An arginine on a helix of the target, a RelE/ParE family toxin of a type II toxin-antitoxin system, lay amid nonpolar, polar and acidic side chains of the starting nanobody. All structures and binding effects described here were computed, not measured, and are best read as plausible estimates.

Target sequence: MWEVKVGKDVLKRAEKLPPANRKKLLEFIRGLYVTPFPQGFDVVPVKGKKAKKFGKRGVYRVRIGDYRLIYTVNWEDRIISLVELNPRGRAYK

Starting nanobody: QVQLQESGGGLVQAGGSLRLSCKASGISFSSSFTTWYRQAPGKERELVALILPGGITLTVDSVKGRFTISRDNVQNTVYLEMNNLKPEDTAVYYCNALSRVRNAEYWGQGTQVTVSS

Modelled complex:
Amino acid sequence: MWEVKVGKDVLKRAEKLPPANRKKLLEFIRGLYVTPFPQGFDVVPVKGKKAKKFGKRGVYRVRIGDYRLIYTVNWEDRIISLVELNPRGRAYK
Amino acid sequence: QVQLQESGGGLVQAGGSLRLSCKASGISFSSSFTTWYRQAPGKERELVALILPGGITLTVDSVKGRFTISRDNVQNTVYLEMNNLKPEDTAVYYCNALSRVRNAEYWGQGTQVTVSS
């Protein structure tokens, strides 16, 4: 199983999500305890400058309704860190 | 041997309150991902609230402001404090734990909550 850490900004935004998105996020977080890639979710790797912002860890993005959750995977320590939760839109880094 | 045991369910009138407990043996809730689920007759089981090992809690919107999940690490017990209960909250409530130490999932037997109008 994986350890999942939730950044303060992610937690704050999660508490303000629309109902369906909040439920989907909670289900995703629970899935992350089992695997970095829960079934039923659209997970893609994040590349380039955005990925370098979070160091050498694997960086991934998942769509939660109209929001995008960015998380990192430390394979050696088996830690997943939720680092950003942003609405879909222009100029989000 | 791991056991999760729920208690505190019962019959309550609308607007009332109940406090559910889930006591664990064989695992520690302080190192587990713990979730309350509920299942109404003829419906799928649904997530209600969760608490992370670090103590962060989250609830679904339909119970936000009415239900509070909490944990007592000394008693090794997770609670669901339910206020302003509605008939729609009538269900069997289940405690679930994902234990990183055991690398396994555990379920309680469930406790019935019935809310009358």

Residues are numbered sequentially along each chain, not by an antibody scheme. The arginine, target Arg30, formed hydrogen bonds with binder Tyr37 and Asn96 and a salt bridge with binder Glu105. Nearby, the binder's CDR2 covered target Leu11 and Leu26, while its CDR3 reached target Met1 and Glu3. Each round edited the working design, meaning the best binder so far, and was compared with it.

Round 1 combined Thr35→Gln in CDR1 with Asn96→Glu in CDR3, and the variant ranked far lower. Binder Thr35 had grazed target Arg30, to which binder Asn96 had been hydrogen-bonded. No reliable binding pose was predicted afterwards. Although glutamate complements arginine in charge, two longer side chains may have crowded an already occupied space.

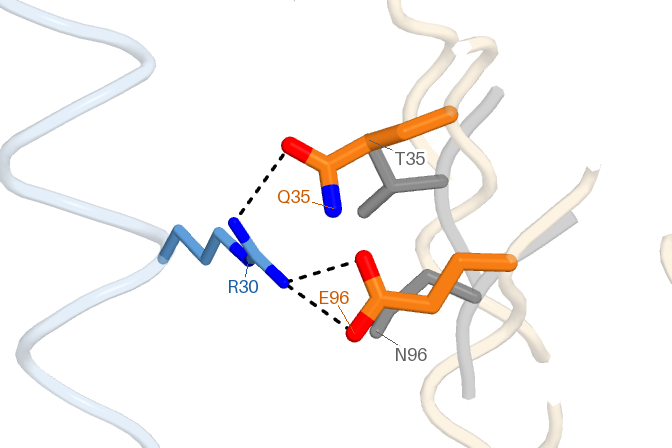
Thr35→Gln and Asn96→Glu beside target Arg30, with old side chains in gray, new ones in orange and target residues in blue. The close-ups each come from a single predicted structure, whose polar contacts are dashed; a bond that most other predictions lack is treated as absent in the text.

In round 2, Leu52→Arg and Leu58→Phe, both in CDR2, sent computed binding sharply down. Binder Leu52 had lightly touched target Val4, Val6 and Ile29, and binder Leu58 had rested on target Leu11 and Leu26. The variant could not be placed with confidence. A charge among those nonpolar groups, a bulkier ring, or both could have been responsible.

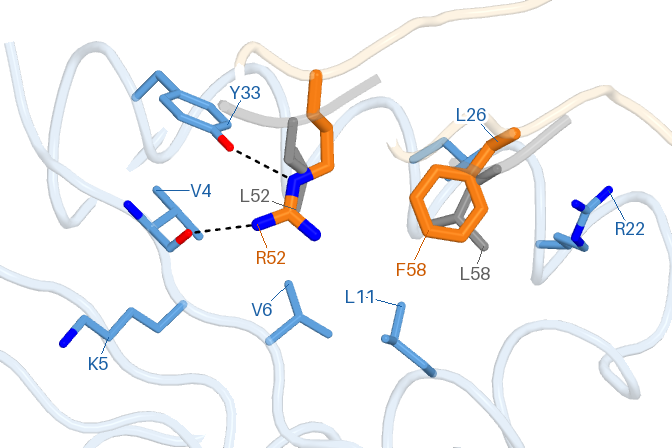
Leu52→Arg and Leu58→Phe, with target Val4, Val6, Leu11, Leu26 and Tyr33.

Round 3 paired Leu58→Asp with Asn103→Asp in CDR3 and ranked much lower. Binder Asn103 had made a hydrogen bond to the backbone of target Met1, but the new contacts were too uncertain to read. Aspartate at binder position 58 would have set a charge against target Leu11 and Leu26, a plausible cost that could not be separated from the other edit.

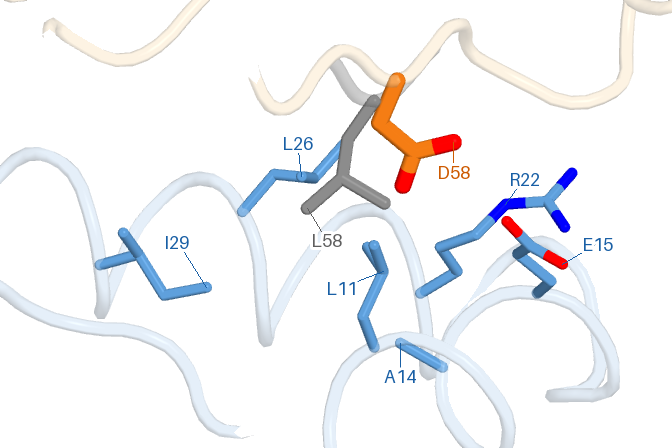
Leu58→Asp near target Leu11, Ala14, Arg22 and Leu26.

With Phe33→Leu in CDR1 and Leu50→Lys in CDR2, computed binding fell steeply in round 4. Binder Phe33 had lain against target Ile29, Arg30 and Tyr33, and binder Leu50 against target Leu26. No dependable pose emerged. Burying a lysine without a counter-charge is generally expensive, which suggested one explanation.

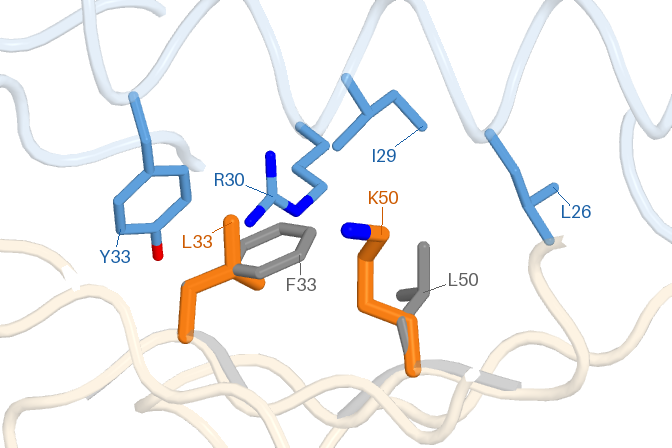
Phe33→Leu and Leu50→Lys laid onto the earlier design's pose, with target Leu26, Ile29, Arg30 and Tyr33.

Round 5 introduced Leu50→Tyr and Thr59→Ser in CDR2; the variant ranked higher and became the working design. Binder Tyr50 kept the contact with target Leu26, added a hydrogen bond to its backbone and reached target Ile29, which binder Phe33 no longer packed against. Binder Ser59 retained threonine's backbone hydrogen bond to target Arg22, and binder Thr35 gained a hydrogen bond to target Arg30. The tyrosine's wider reach may have helped, but neither edit was tested alone.

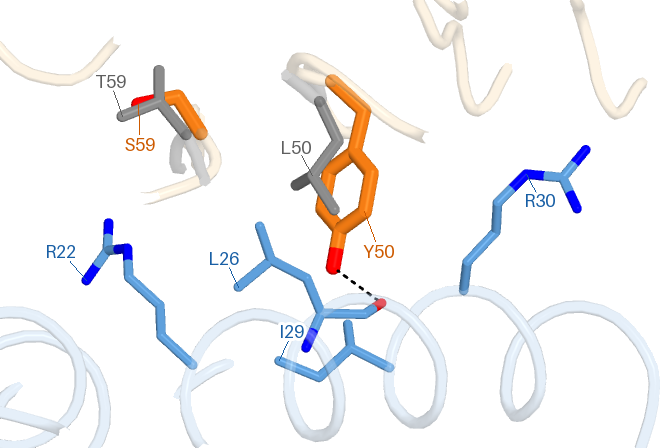
Leu50→Tyr and Thr59→Ser, with target Arg22, Leu26, Ile29 and Arg30.

Ser31→Asn in CDR1 and Pro53→Ile in CDR2 lowered computed binding in round 6. Binder position 31 lost its faint contact with target Tyr33, while Ile53 leaned on that ring as proline had. Binder Leu52 also came against the ring, but binder Leu98 left it, and the hydrogen bond from binder Thr35 to target Arg30 disappeared. Removing the rigid proline may have shifted the loop and its neighbours.

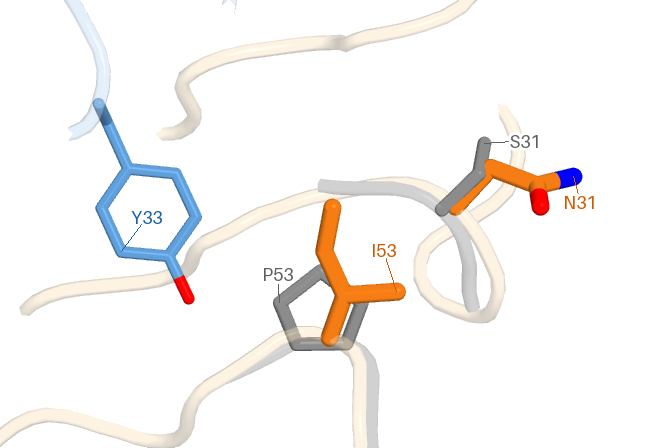
Ser31→Asn and Pro53→Ile around target Tyr33.

Round 7 tested Phe33→Trp with Ile56→Arg in CDR2, which ranked far below the working design. Binder Phe33 had been in contact with target Arg30 and Tyr33, and binder Ile56 with target Leu11. The prediction did not settle on a trustworthy complex. The indole may have been too large, or the arginine a poor partner for a nonpolar patch.

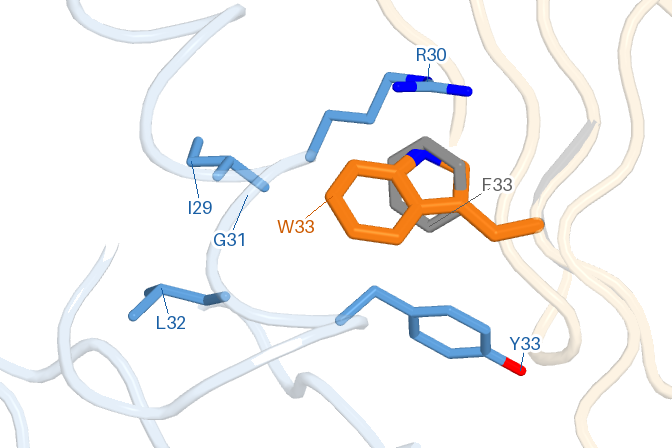
Phe33→Trp overlaid on the earlier design's pose, with target Ile29, Arg30 and Tyr33.

In round 8, Phe33→Trp came with Thr35→Gln, and computed binding dropped a long way. Binder Thr35 had been hydrogen-bonded to target Arg30, and the variant's position on the target was uncertain. Both edits added bulk beside that arginine, and each had now appeared in two poorly ranked pairs, consistent with limited room for these shapes.

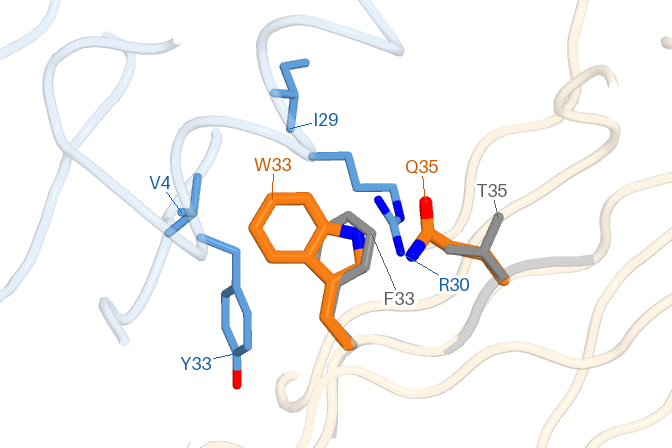
Phe33→Trp and Thr35→Gln laid onto the earlier design's pose, with target Val4, Ile29, Arg30 and Tyr33.

The round 9 variant, carrying Ser31→Asp and Pro53→Ala, ranked lower. Binder Asp31 made no lasting contact, and Ala53 only brushed target Tyr33, where proline had fitted closely. A new contact between binder Leu52 and target Val4 evidently did not compensate. Since isoleucine had kept the Tyr33 contact in another lower-ranked variant, loop shape or the loss of binder Ser31 may have mattered too.

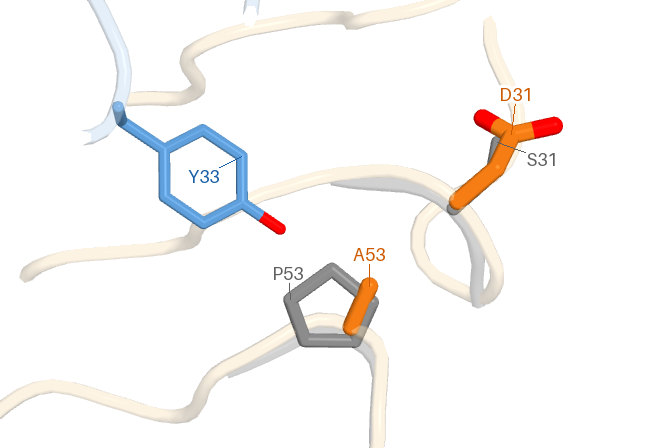
Ser31→Asp and Pro53→Ala around target Tyr33.

Round 10 brought Leu52→Gly and, in CDR3, Ser99→Asn, and computed binding went far down. Binder Leu52 had only skimmed target Val4 and Val6, as binder Ser99 had target Met1, yet the variant had no reliable pose. Such light contacts did not explain the result, although glycine might have made CDR2 too flexible.

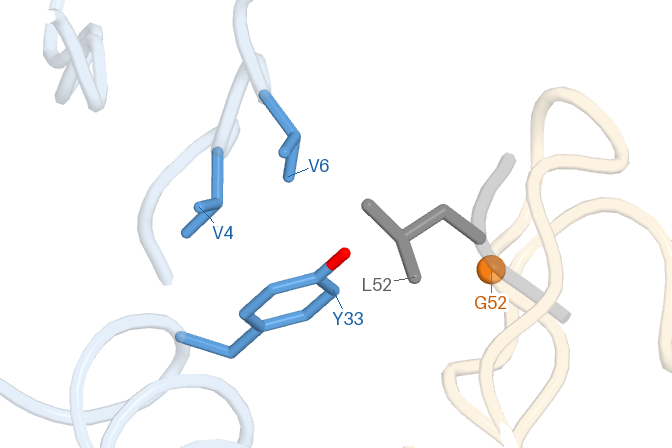
Leu52→Gly opposite target Val4, Val6 and Tyr33.

In round 11, Phe33→Leu and Tyr50→Leu raised computed binding and were carried forward. Binder Leu33 kept the contacts with target Arg30 and Tyr33. The restored binder Leu50 still met target Leu26 but gave up tyrosine's hydrogen bond and its reach to target Ile29. Elsewhere, binder Arg100 gained packing against target Glu3, and binder Thr35 lost its hydrogen bond to target Arg30.

These contacts did not readily account for the gain, but they showed that the tyrosine was dispensable in this setting. The result also made lysine the likelier culprit in round 4. The working design now differed from the start by Phe33→Leu and Thr59→Ser.

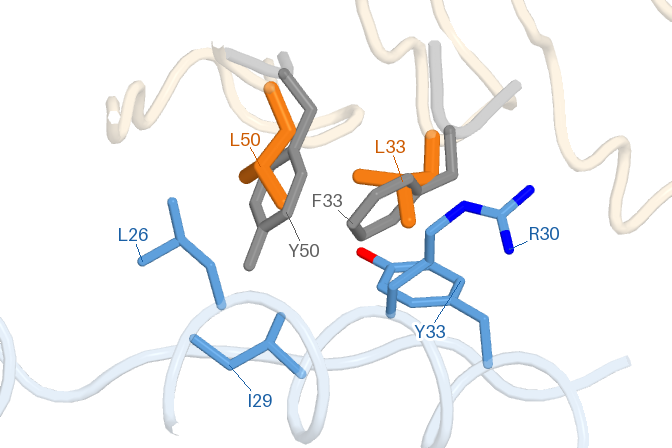
Phe33→Leu and Tyr50→Leu, with target Leu26, Ile29, Arg30 and Tyr33.

Round 12 made two CDR3 edits, Leu98→Tyr and Arg100→Ala, and ranked much lower. Binder Leu98 had rested on target Arg30, while binder Arg100 had stretched along target Met1, Trp2 and Glu3, forming a salt bridge with the glutamate. The new complex could not be modelled confidently. Alanine could supply neither that reach nor that charge, and tyrosine may have crowded target Arg30.

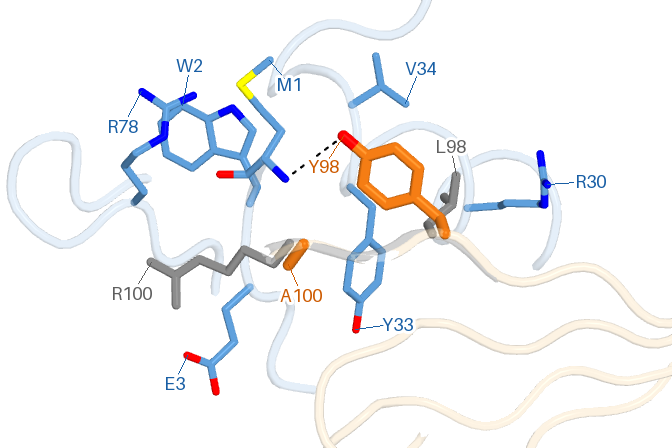
Leu98→Tyr and Arg100→Ala, with target Met1, Trp2, Glu3, Arg30 and Tyr33.

After Ser31→Phe and Arg100→Ser in round 13, computed binding went down. Neither residue at binder position 31 engaged the target consistently. Binder Ser100 just reached target Met1, lacking arginine's packing and its salt bridge to target Glu3. That loss seemed the more probable cause and agreed with round 12.

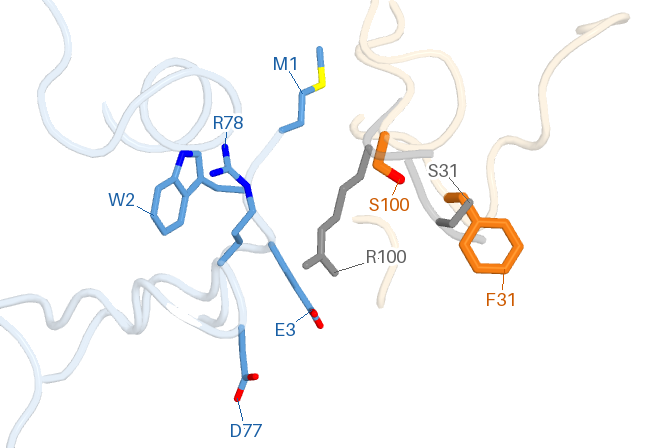
Ser31→Phe and Arg100→Ser, with target Met1, Trp2, Glu3 and Asp77.

Round 14 tried Pro53→His and Ser59→Ala, which left the ranking essentially unchanged and were not kept. Where proline had packed against target Tyr33, binder His53 made a backbone hydrogen bond to it and leaned on target Glu3. Binder Leu52 gained contacts with target Val4 and Tyr33, and binder Ile56 with target Val6, without net benefit. Binder Ala59 preserved the bond to target Arg22, as expected for a main-chain interaction.

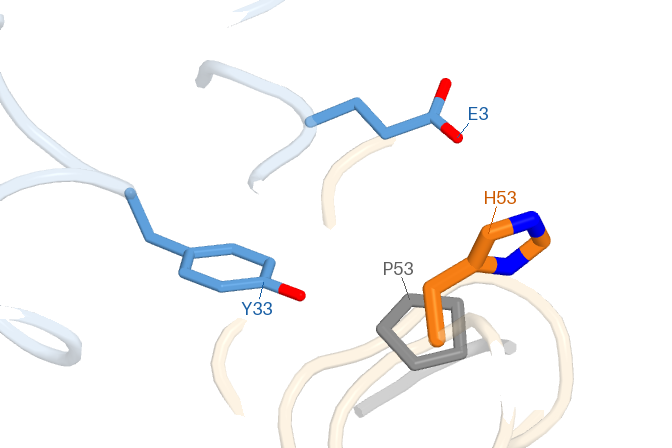
Pro53→His with target Glu3 and Tyr33.

Phe29→Leu and Thr35→Leu, both in CDR1, ranked higher in round 15 and entered the working design. Binder position 29 had no persistent target contact before or after. Binder Leu35 packed against target Arg30, which threonine had only grazed, while binder Tyr37 ceased to pack there. Arginine offers nonpolar surface as well as charge, which may explain why leucine appeared to suit this position better than glutamine had. An indirect contribution from binder Leu29 remained possible.

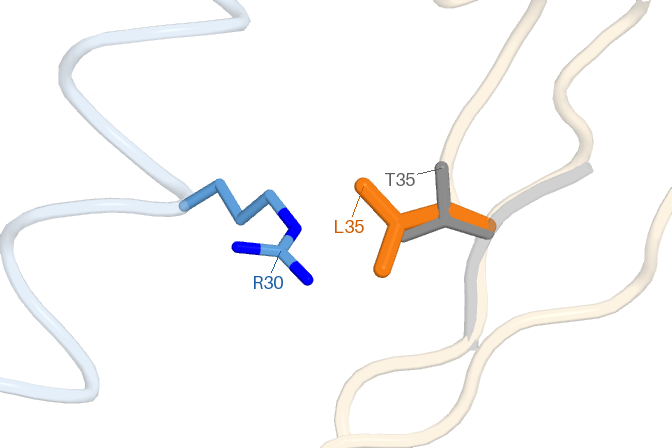
Thr35→Leu beside target Arg30.

Round 16 applied Leu35→Thr and Ser59→Thr, both starting residues, and computed binding declined. Binder Thr35 again made only glancing contact with target Arg30, and binder Tyr37 resumed its packing there. The backbone bond from binder position 59 to target Arg22 persisted. This mirrored round 15 and supported a role for binder Leu35, without isolating it.

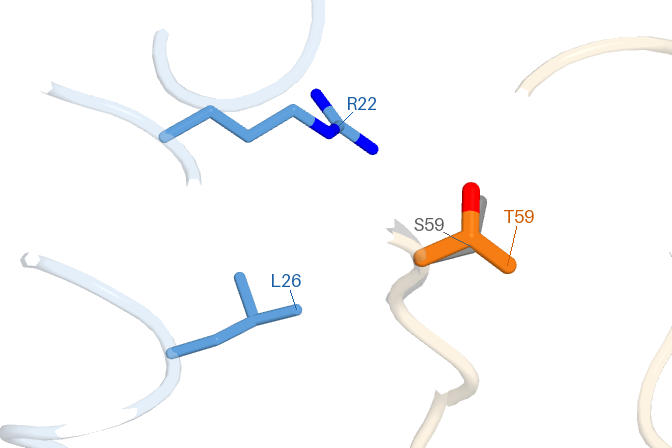
Ser59→Thr near target Arg22 and Leu26.

In round 17, the pair Leu52→Arg and Leu58→Tyr ranked far lower. Binder Leu52 had by then lain against target Val6 and Tyr33; arginine kept the former contact and formed hydrogen bonds to target Tyr33 and the backbone of target Val4. Binder Tyr58 stayed on target Leu11 and Leu26. New salt bridges joined binder Glu46 to target Lys23 and binder Asp61 to target Arg22, but binder Leu50 left target Leu26, and binder Lys64 lost its bond to the backbone of target Glu15. The added polar contacts apparently did not repay the disturbed packing or the cost of removing water from polar groups.

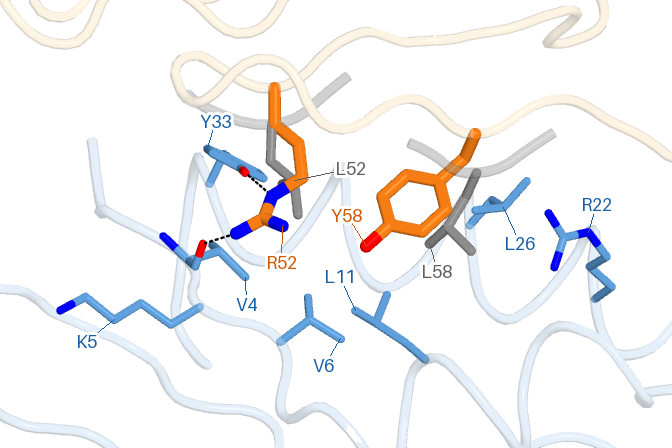
Leu52→Arg and Leu58→Tyr, with target Val4, Val6, Leu11, Leu26 and Tyr33.

Round 18 combined Leu33→Phe with Ser59→Thr, and computed binding fell sharply. Binder Phe33 met target Arg30 and Tyr33 as leucine had, and binder Thr59 kept the backbone bond to target Arg22. Only the packing of binder Val60 on target Lys23 was lost, so the contacts explained little of so large a drop. Read with round 11, the result suggested that leucine fitted binder position 33 better, although threonine may have shared the blame.

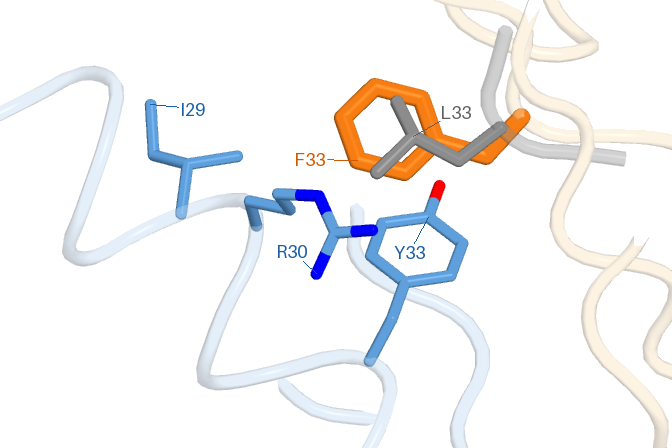
Leu33→Phe with target Ile29, Arg30 and Tyr33.

The best design overall was that of round 15, carrying Phe29→Leu, Phe33→Leu, Thr35→Leu and Thr59→Ser. It ranked far higher than the starting nanobody, and its interface was predicted with confidence.

Final nanobody: QVQLQESGGGLVQAGGSLRLSCKASGISLSSSLTLWYRQAPGKERELVALILPGGITLSVDSVKGRFTISRDNVQNTVYLEMNNLKPEDTAVYYCNALSRVRNAEYWGQGTQVTVSS

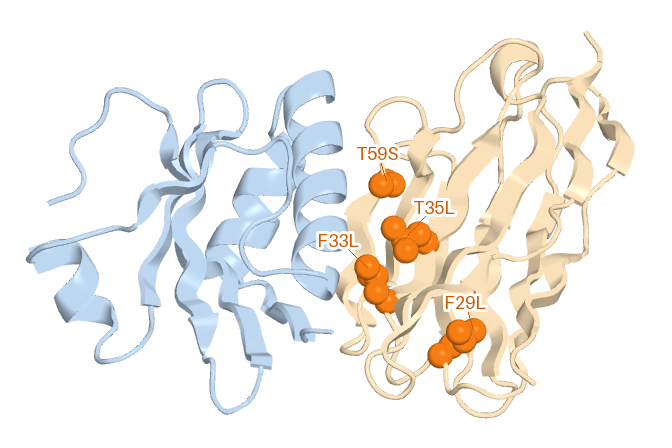
The whole final complex, with the target in pale blue, the binder in pale orange and the side chains that differ from the start as orange spheres.

The predictions favored a binder that surrounded target Arg30 with both kinds of chemistry: leucines at binder positions 33, 35 and 98 for packing, and binder Tyr37, Asn96 and Glu105 as polar partners. They also favored aliphatic cover for target Val6, Leu11, Leu26 and Tyr33, supplied by binder Leu47, Leu50, Leu52, Ile56 and Leu58. A long, positive side chain was preferred at binder position 100, where arginine paired with target Glu3 and bonded to the backbone of target Asp77. Binder position 59 held target Arg22 through its main chain, with serine present in the best designs and alanine apparently tolerated.

Because edits came in pairs, the cautions are inferences. The predictions argued against charged residues at binder positions 50, 52, 56 and 58, aromatic rings at 33, 58 and 98, longer polar side chains at 35 and 96, glycine at 52 and short residues at 100. Overall, they favored close-fitting, medium-sized nonpolar side chains around the existing polar contacts over added bulk or extra hydrogen bonds.